A nanobody against a RelE/ParE family toxin from Bilophila

A tryptophan sits partway along one helix of this target, a type II toxin-antitoxin system RelE/ParE family toxin from Bilophila. The site around it takes in a second helix and the start of the chain. A script mutated a nanobody against this site, building each step on the best design so far, called the reference. All structures and binding changes here came from computation, and none was measured.

The target sequence: MSADQYYKVNWLRLALRDMREIATYIAQDSPKAGKAVVERIWQEGQRLCSLADRGRPGRVPGTRELVLDGLPYFLAYRVKGRTVQILRVIHTSRQWPLQ

The starting nanobody, numbered sequentially rather than by an antibody scheme: QVQLQESGGGLVQPGGSLRLSCAASGSISIFLDAGWYRQDPGKGRELVALIYSDGRSAYAGSVKGRFTISRDNAKNTVYLEMSSLKPEDTAVYYCNAFMLDDDFVATFFWGQGTQVTVSS

This is the structural model for those sequences.
Amino acid sequence: MSADQYYKVNWLRLALRDMREIATYIAQDSPKAGKAVVERIWQEGQRLCSLADRGRPGRVPGTRELVLDGLPYFLAYRVKGRTVQILRVIHTSRQWPLQ
Amino acid sequence: QVQLQESGGGLVQPGGSLRLSCAASGSISIFLDAGWYRQDPGKGRELVALIYSDGRSAYAGSVKGRFTISRDNAKNTVYLEMSSLKPEDTAVYYCNAFMLDDDFVATFFWGQGTQVTVSS
């Protein structure tokens, strides 16, 4: 597939922080599992470059949510022009939107 | 602290081949996505090829079928195999990578560049 047909995927700072916190928590018991979960979250987010409408309409207007199959997380993201902005990585049991 | 180092550039005749390497060093826990860009003097960097952490690759239309990007995760190295080189492929080639350190801090790095010159 030609790279010029892809959306740019931009992970916002809070999403990277979410991913780091998830990985750090899991790595306390298994460093290998911490690395694996980050790789999986990253891979699923990057796949939005070719299918930006894959997620369902999100709870926050203007956003979408991609549930990560087999993991208790979803990505909150939005599409702005030809960019997918990944806003947050959220555990499915947590209250969203926050506050 | 992470550093990227490109190598493998040089002077080659039209129709020739080169293999570029980009080796990452430092405190790297996870080597995620990487890519190659190139730049003519006075212009911005244009995308040449991307390789994702799951092994998928994508190419600029101008190089598709002639260039192949690959990675060796054990060596934290990304390669660009360049064949059927044309004078218009002359540029400084830069690699970049998105990586996590042992604390899962995400950082985007550029290498310093390697010159590729295709000339008769």

In the starting model, that tryptophan, W42, met the binder's L32 and D33 from CDR1 and F98 from CDR3. Further along CDR3, F104 lay across the target's two helices. CDR2 stretched from the target's Q43 and R47 to its N-terminal residues A3 and Y6.

The first step was A58L+V105Y, and its predicted affinity came out ahead of the starting design's. In CDR2, leucine kept the alanine's contacts with the target's A3 and Y6 and also reached M1. In CDR3, tyrosine lay against the target's R20, as valine had. Extra nonpolar contact at the N-terminus and an aromatic ring beside arginine were both plausible gains, though their shares could not be separated. Both mutations entered the reference.

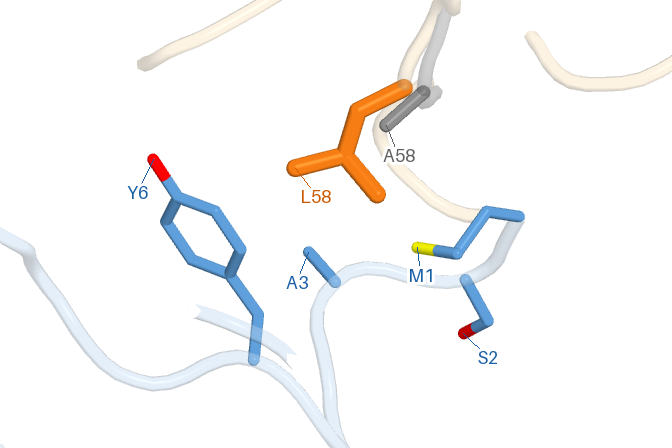
A58L beside the target's M1, S2, A3 and Y6, with the old side chain in gray, the new one in orange and target residues in blue. Here and below, any dashes link polar atoms that lie close in one sampled model; some don't hold up in repeat predictions, and the text doesn't count them.

The binder bearing D33M+Y105W was predicted to underperform the reference. Methionine still touched the target's W42 but could not keep the aspartate's hydrogen bonds to W42 and Q46. Tryptophan added the target's R17 to the existing R20 contact, while the binder's I30 lost the target's K35 and V38. The missing hydrogen bonds were a likely cost, although either mutation could have been responsible.

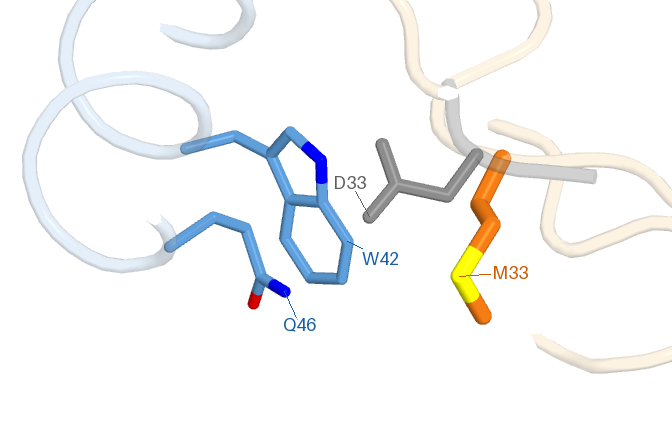
D33M with the target's W42 and Q46.

With A106W applied, modelled binding was reduced. This CDR3 alanine had touched the target's L16, and tryptophan extended to M19 and V38 as well. Meanwhile the binder's L32 lost the target's E39. The added contacts did not explain the decline, though such a bulky ring may have been awkward to accommodate.

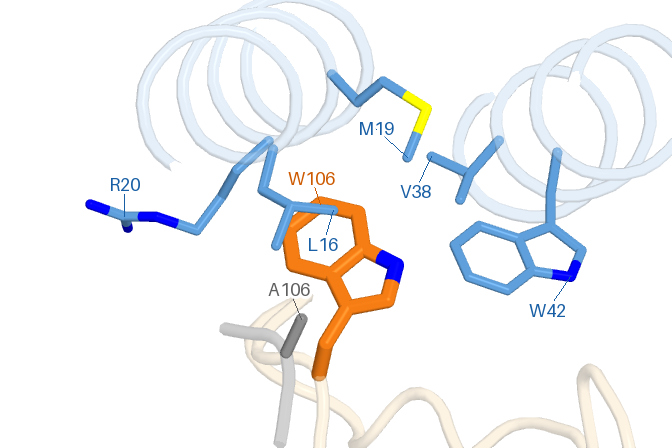
A106W among the target's L16, M19, R20, V38 and W42.

The computed affinity of F104T fell far behind the reference. Phenylalanine had spanned the target's R20, A23, T24 and A27 on one helix and G34, K35 and V38 on the other. With threonine, the complex could not be modelled reliably. A short, polar side chain probably could not fill the space between the helices.

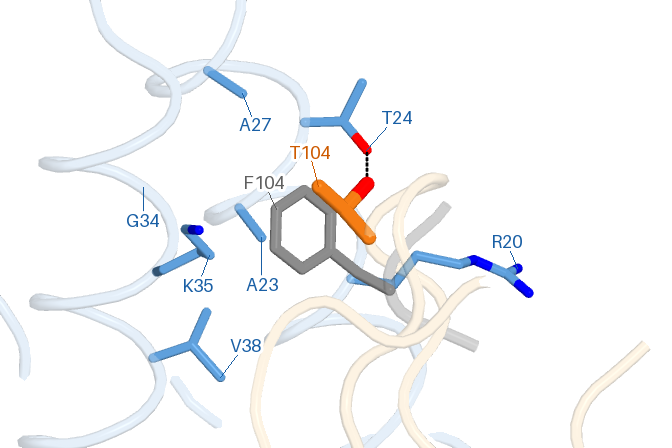
F104T with the target's R20, A23, T24, A27, G34, K35 and V38.

The binder bearing D33R also did far worse than the reference in the prediction. Aspartate had hydrogen-bonded to the target's W42 and Q46, whereas arginine left no dependable binding arrangement. It is long, positive and a hydrogen-bond donor, so it was presumably a poor substitute for a compact acceptor next to the tryptophan's ring NH.

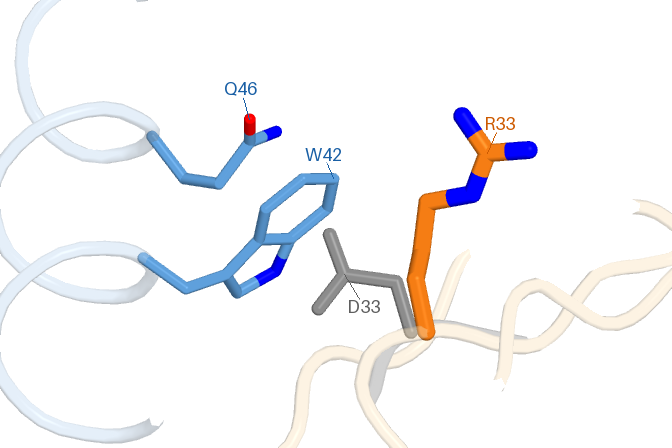
D33R near the target's W42 and Q46.

With F98V applied, predicted binding was enhanced. Phenylalanine had touched the target's L16 and W42, and valine kept only W42. However, the binder's F108 now reached W42 too, and its S29 formed a hydrogen bond with the target's K35, although I30 lost the target's V38. A smaller nonpolar residue may have let its neighbors settle more comfortably. F98V was carried forward.

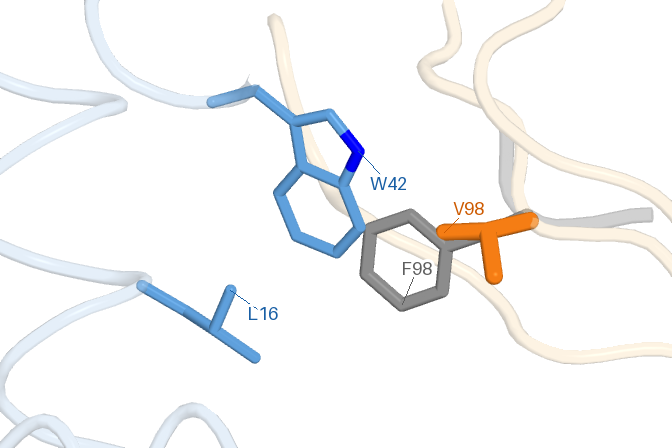
F98V next to the target's L16 and W42.

The modelled affinity of D33S+L100F came out behind the reference. Serine retained a hydrogen bond to the target's W42 but lost Q46. In CDR3, phenylalanine added the target's M19 to the leucine's contact with V38. The whole binder shifted, gaining some contact with the target's Q43 but breaking the salt bridge from its own D54 to the target's R47. Either a shorter residue at 33 or a bulkier one at 100 could have caused the move.

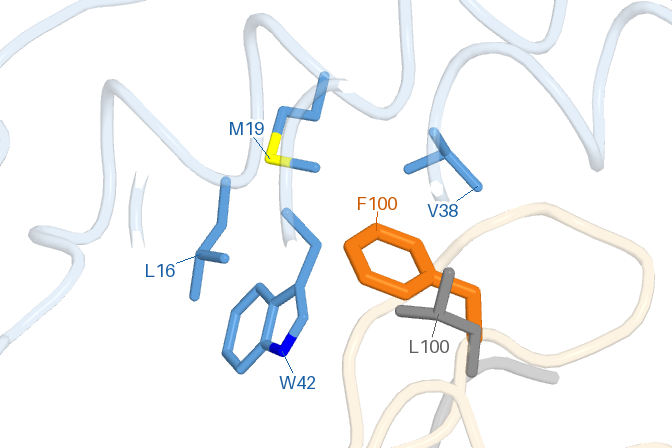
L100F among the target's L16, M19, V38 and W42.

The binder bearing Y52F was predicted to outperform the reference. This CDR2 tyrosine had rested on the target's Q46, and phenylalanine touched both Q46 and C49. Removing the hydroxyl probably suited the ring to the fairly nonpolar surface by the cysteine. The hydrogen bond from the binder's S29 to the target's K35 disappeared, but the design improved overall and became the reference.

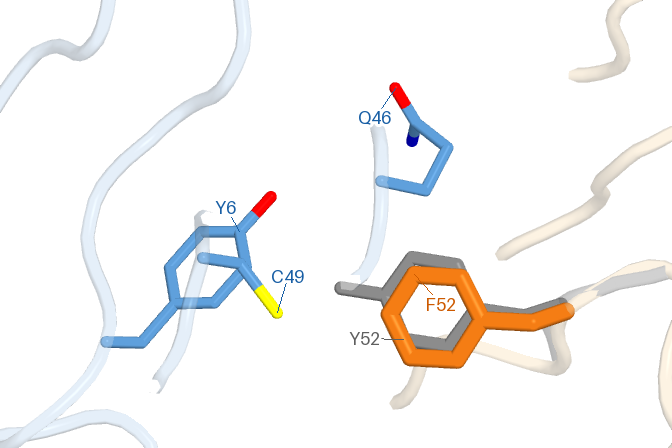
Y52F with the target's Y6, Q46 and C49.

With I30D applied, computed binding was greatly reduced. The CDR1 isoleucine had leaned on the target's K35 and E39, while aspartate only grazed K35 and made no salt bridge. Charged residues also have carbon stems, and these seemed to be what isoleucine had used. Aspartate offered little for them to rest on and may have been repelled by E39.

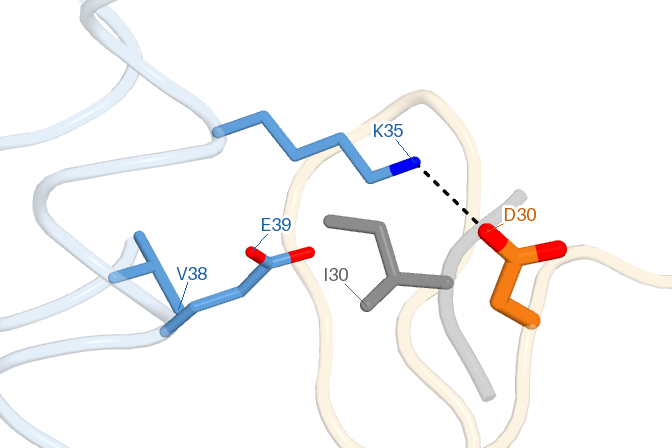
I30D near the target's K35, V38 and E39.

The predicted affinity of V98N came out far behind the reference. Asparagine touched the target's W42 just as valine had, but the binder's F108 lost its contact there. The size of the drop suggested a further cost, perhaps from burying a polar amide against the tryptophan without a hydrogen-bonding partner.

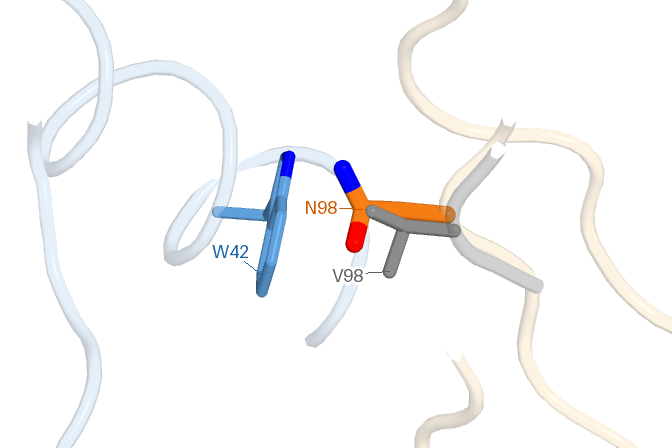
V98N beside the target's W42.

The binder bearing L32I+L58Y fell far short of the reference in the model. L32 had rested against the target's W42, and L58 against its M1, A3 and Y6. The variant had no trustworthy placement, so no new contacts could be read. Isoleucine branches closer to the backbone than leucine and tyrosine is much larger, so either might have spoiled a close fit.

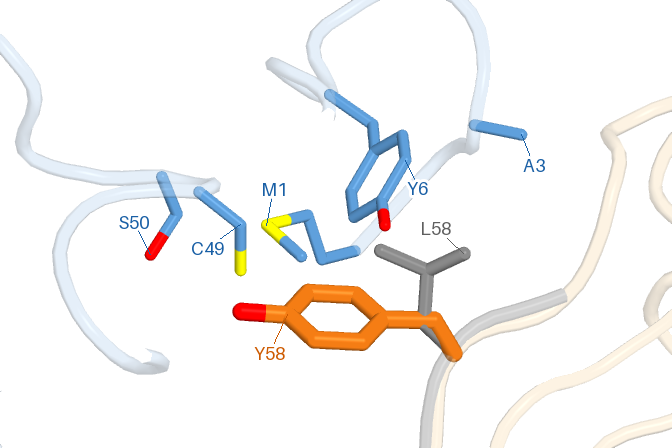
L58Y, with the variant laid onto the earlier design's pose, near the target's M1, A3, Y6, C49 and S50.

With F104Y+Y105D applied, predicted binding was sharply reduced. Tyrosine at 104 kept the target's R20, A23 and A27 and picked up K35, but lost T24, G34 and V38. Aspartate at 105 replaced the ring's packing on R20 with a salt bridge. The new hydroxyl may have fitted poorly between the helices, or an exposed charge pair may have been worth less than the ring it replaced.

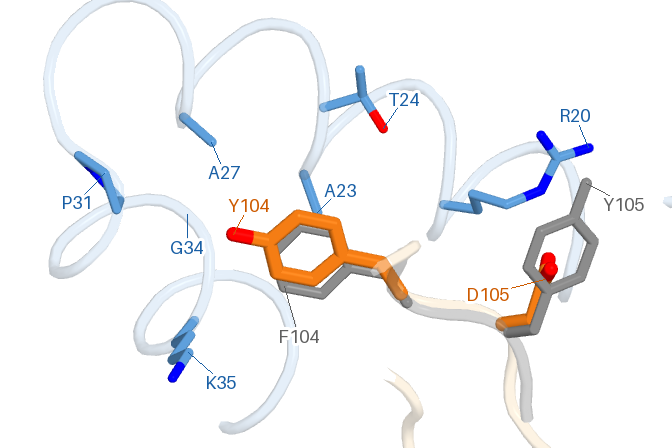
F104Y+Y105D with the target's R20, A23, T24, A27, P31, G34 and K35.

The computed affinity of L32R+D33N also landed far behind the reference. Both original residues had contacted the target's W42, with D33 bonding to Q46 as well, and the variant could not be placed with confidence. Arginine brought a charge to a nonpolar contact, while asparagine turned an acceptor oxygen into a donor group. Either could have disrupted the fit around the tryptophan.

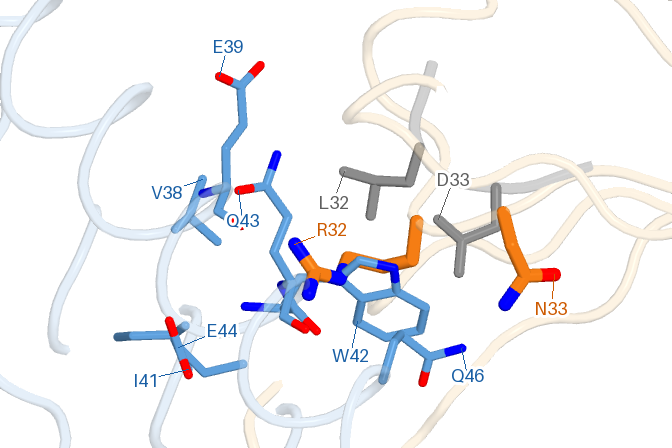
L32R+D33N, with the variant laid onto the earlier design's pose, near the target's E39, W42, Q43 and Q46.

The binder bearing S29P+F52L was predicted to underperform the reference by a wide margin. Serine had only brushed the target's K35, and proline made no consistent contact. Leucine at 52 kept the target's Q46 but traded C49 for Q43. The binder moved, losing the salt bridge from D54 to the target's R47 and the backbone hydrogen bond from Y59 to the target's A3. Proline may have distorted CDR1, or CDR2 may have needed the flat ring.

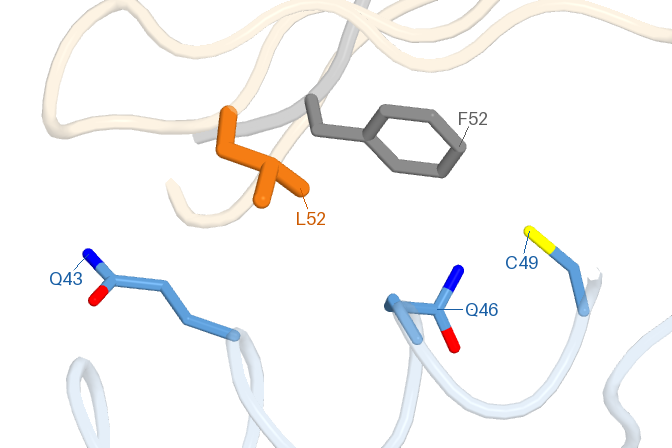
F52L beside the target's Q43, Q46 and C49.

With A106I+F108L applied, modelled binding was enhanced. Isoleucine kept the alanine's contact with the target's L16 and reached W42, while leucine at 108 gave up the phenylalanine's contact with W42. The binder's L100 gained contact with the target's K35 and D102 formed a salt bridge to it, though F104 lost the target's V38. Isoleucine may have filled the space more neatly than tryptophan had, but neither mutation was tested alone. Both joined the reference.

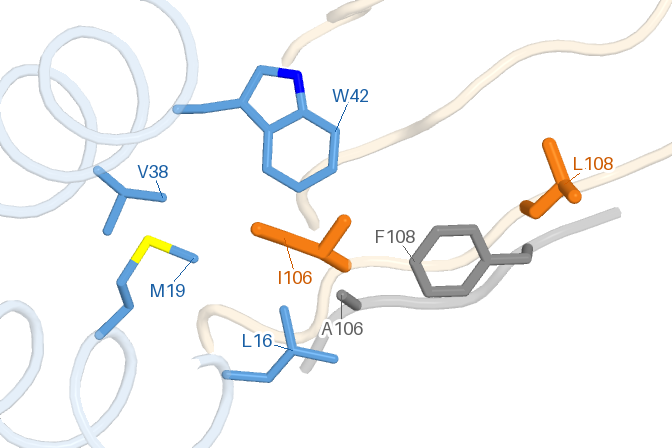
A106I+F108L with the target's L16, M19, V38 and W42.

The predicted affinity of D54N came out about even with the reference, which was kept. The CDR2 aspartate had touched the target's Q43 and formed a salt bridge with R47. Asparagine lost the bridge and only skimmed Q43. That charge pair apparently contributed little, perhaps because water competed for both partners.

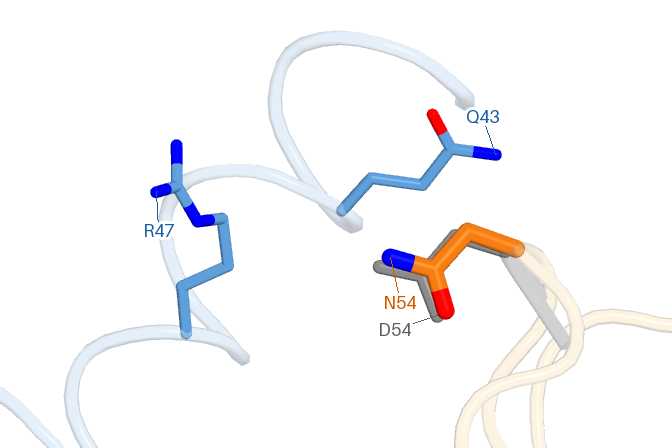
D54N near the target's Q43 and R47.

The binder bearing D54N+V98N underperformed the reference in the prediction. N54 touched the target's Q43 without a salt bridge, and N98 still touched W42. The binder's F52, L58 and Y59 lost contacts with the target's C49, Y6 and A3, respectively. Since D54N alone had been neutral and V98N had hurt before, the polar residue at 98 was the likelier cause.

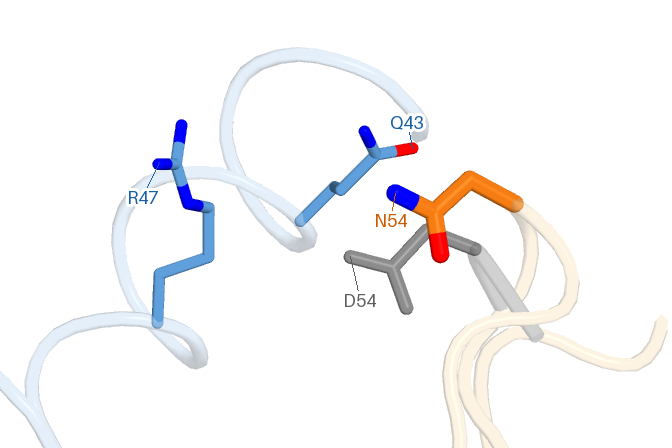
D54N in the double mutant, with the target's Q43 and R47.

With I30Q+F52T applied, computed binding was reduced. Isoleucine had rested on the target's K35, whereas glutamine only brushed K35 and E39. Threonine gave up the phenylalanine's contacts with the target's Q46 and C49, and the binder's framework residue L47 lost the target's Y6. Both mutations replaced nonpolar packing with a polar group that found no firm partner, so both may have contributed.

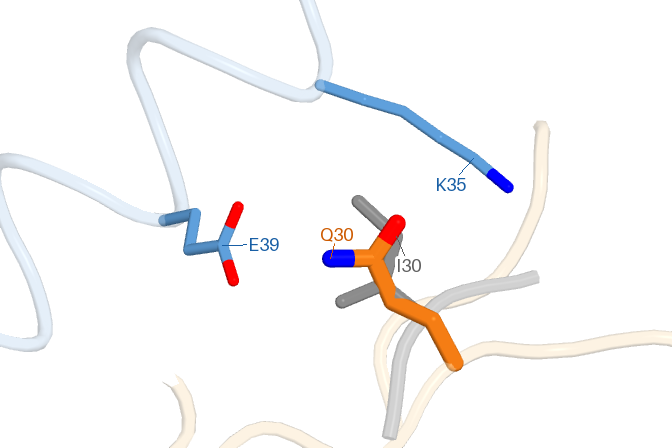
I30Q beside the target's K35 and E39.

The best design overall carried Y52F+A58L+F98V+V105Y+A106I+F108L. It was predicted to bind far better than the starting nanobody, with a confidently modelled interface.

Its sequence: QVQLQESGGGLVQPGGSLRLSCAASGSISIFLDAGWYRQDPGKGRELVALIFSDGRSLYAGSVKGRFTISRDNAKNTVYLEMSSLKPEDTAVYYCNAVMLDDDFYITLFWGQGTQVTVSS

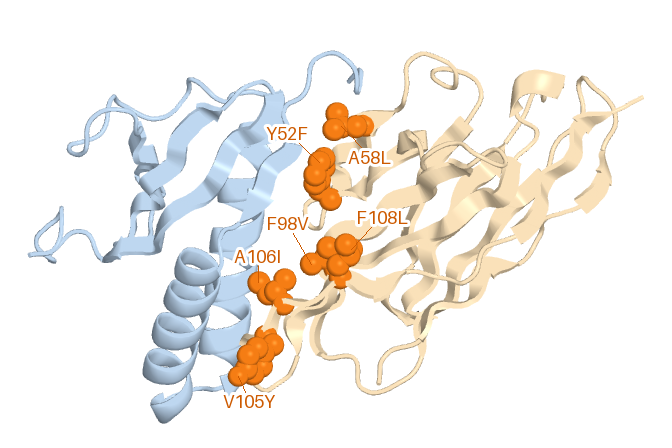
The whole final complex, with the target in pale blue, the binder in pale orange and side chains that differ from the start as orange spheres.

For this target, the predictions favored a close, mostly nonpolar fit around W42, supplied by the binder's L32, V98 and I106. Beside them they favored D33, hydrogen-bonded to the target's W42 and Q46. Every variant that replaced it fared worse, although only D33R did so in isolation. They also favored phenylalanine at binder position 104 between the helices, phenylalanine at 52 against the target's Q46 and C49, and isoleucine at 30 on the stem of the target's K35. Leucine at 58 by the target's N-terminus and tyrosine at 105 on its R20 were supported only as a pair, as were I106 and L108.

The predictions argued against polar replacements at binder positions 30, 98 and 104, and against tryptophan at 106. Salt bridges were a weak guide, since the one to the target's R47 was dispensable and a new one to R20 did not rescue its variant. Side chains of suitable size and shape did more for predicted binding than simply touching more of the target.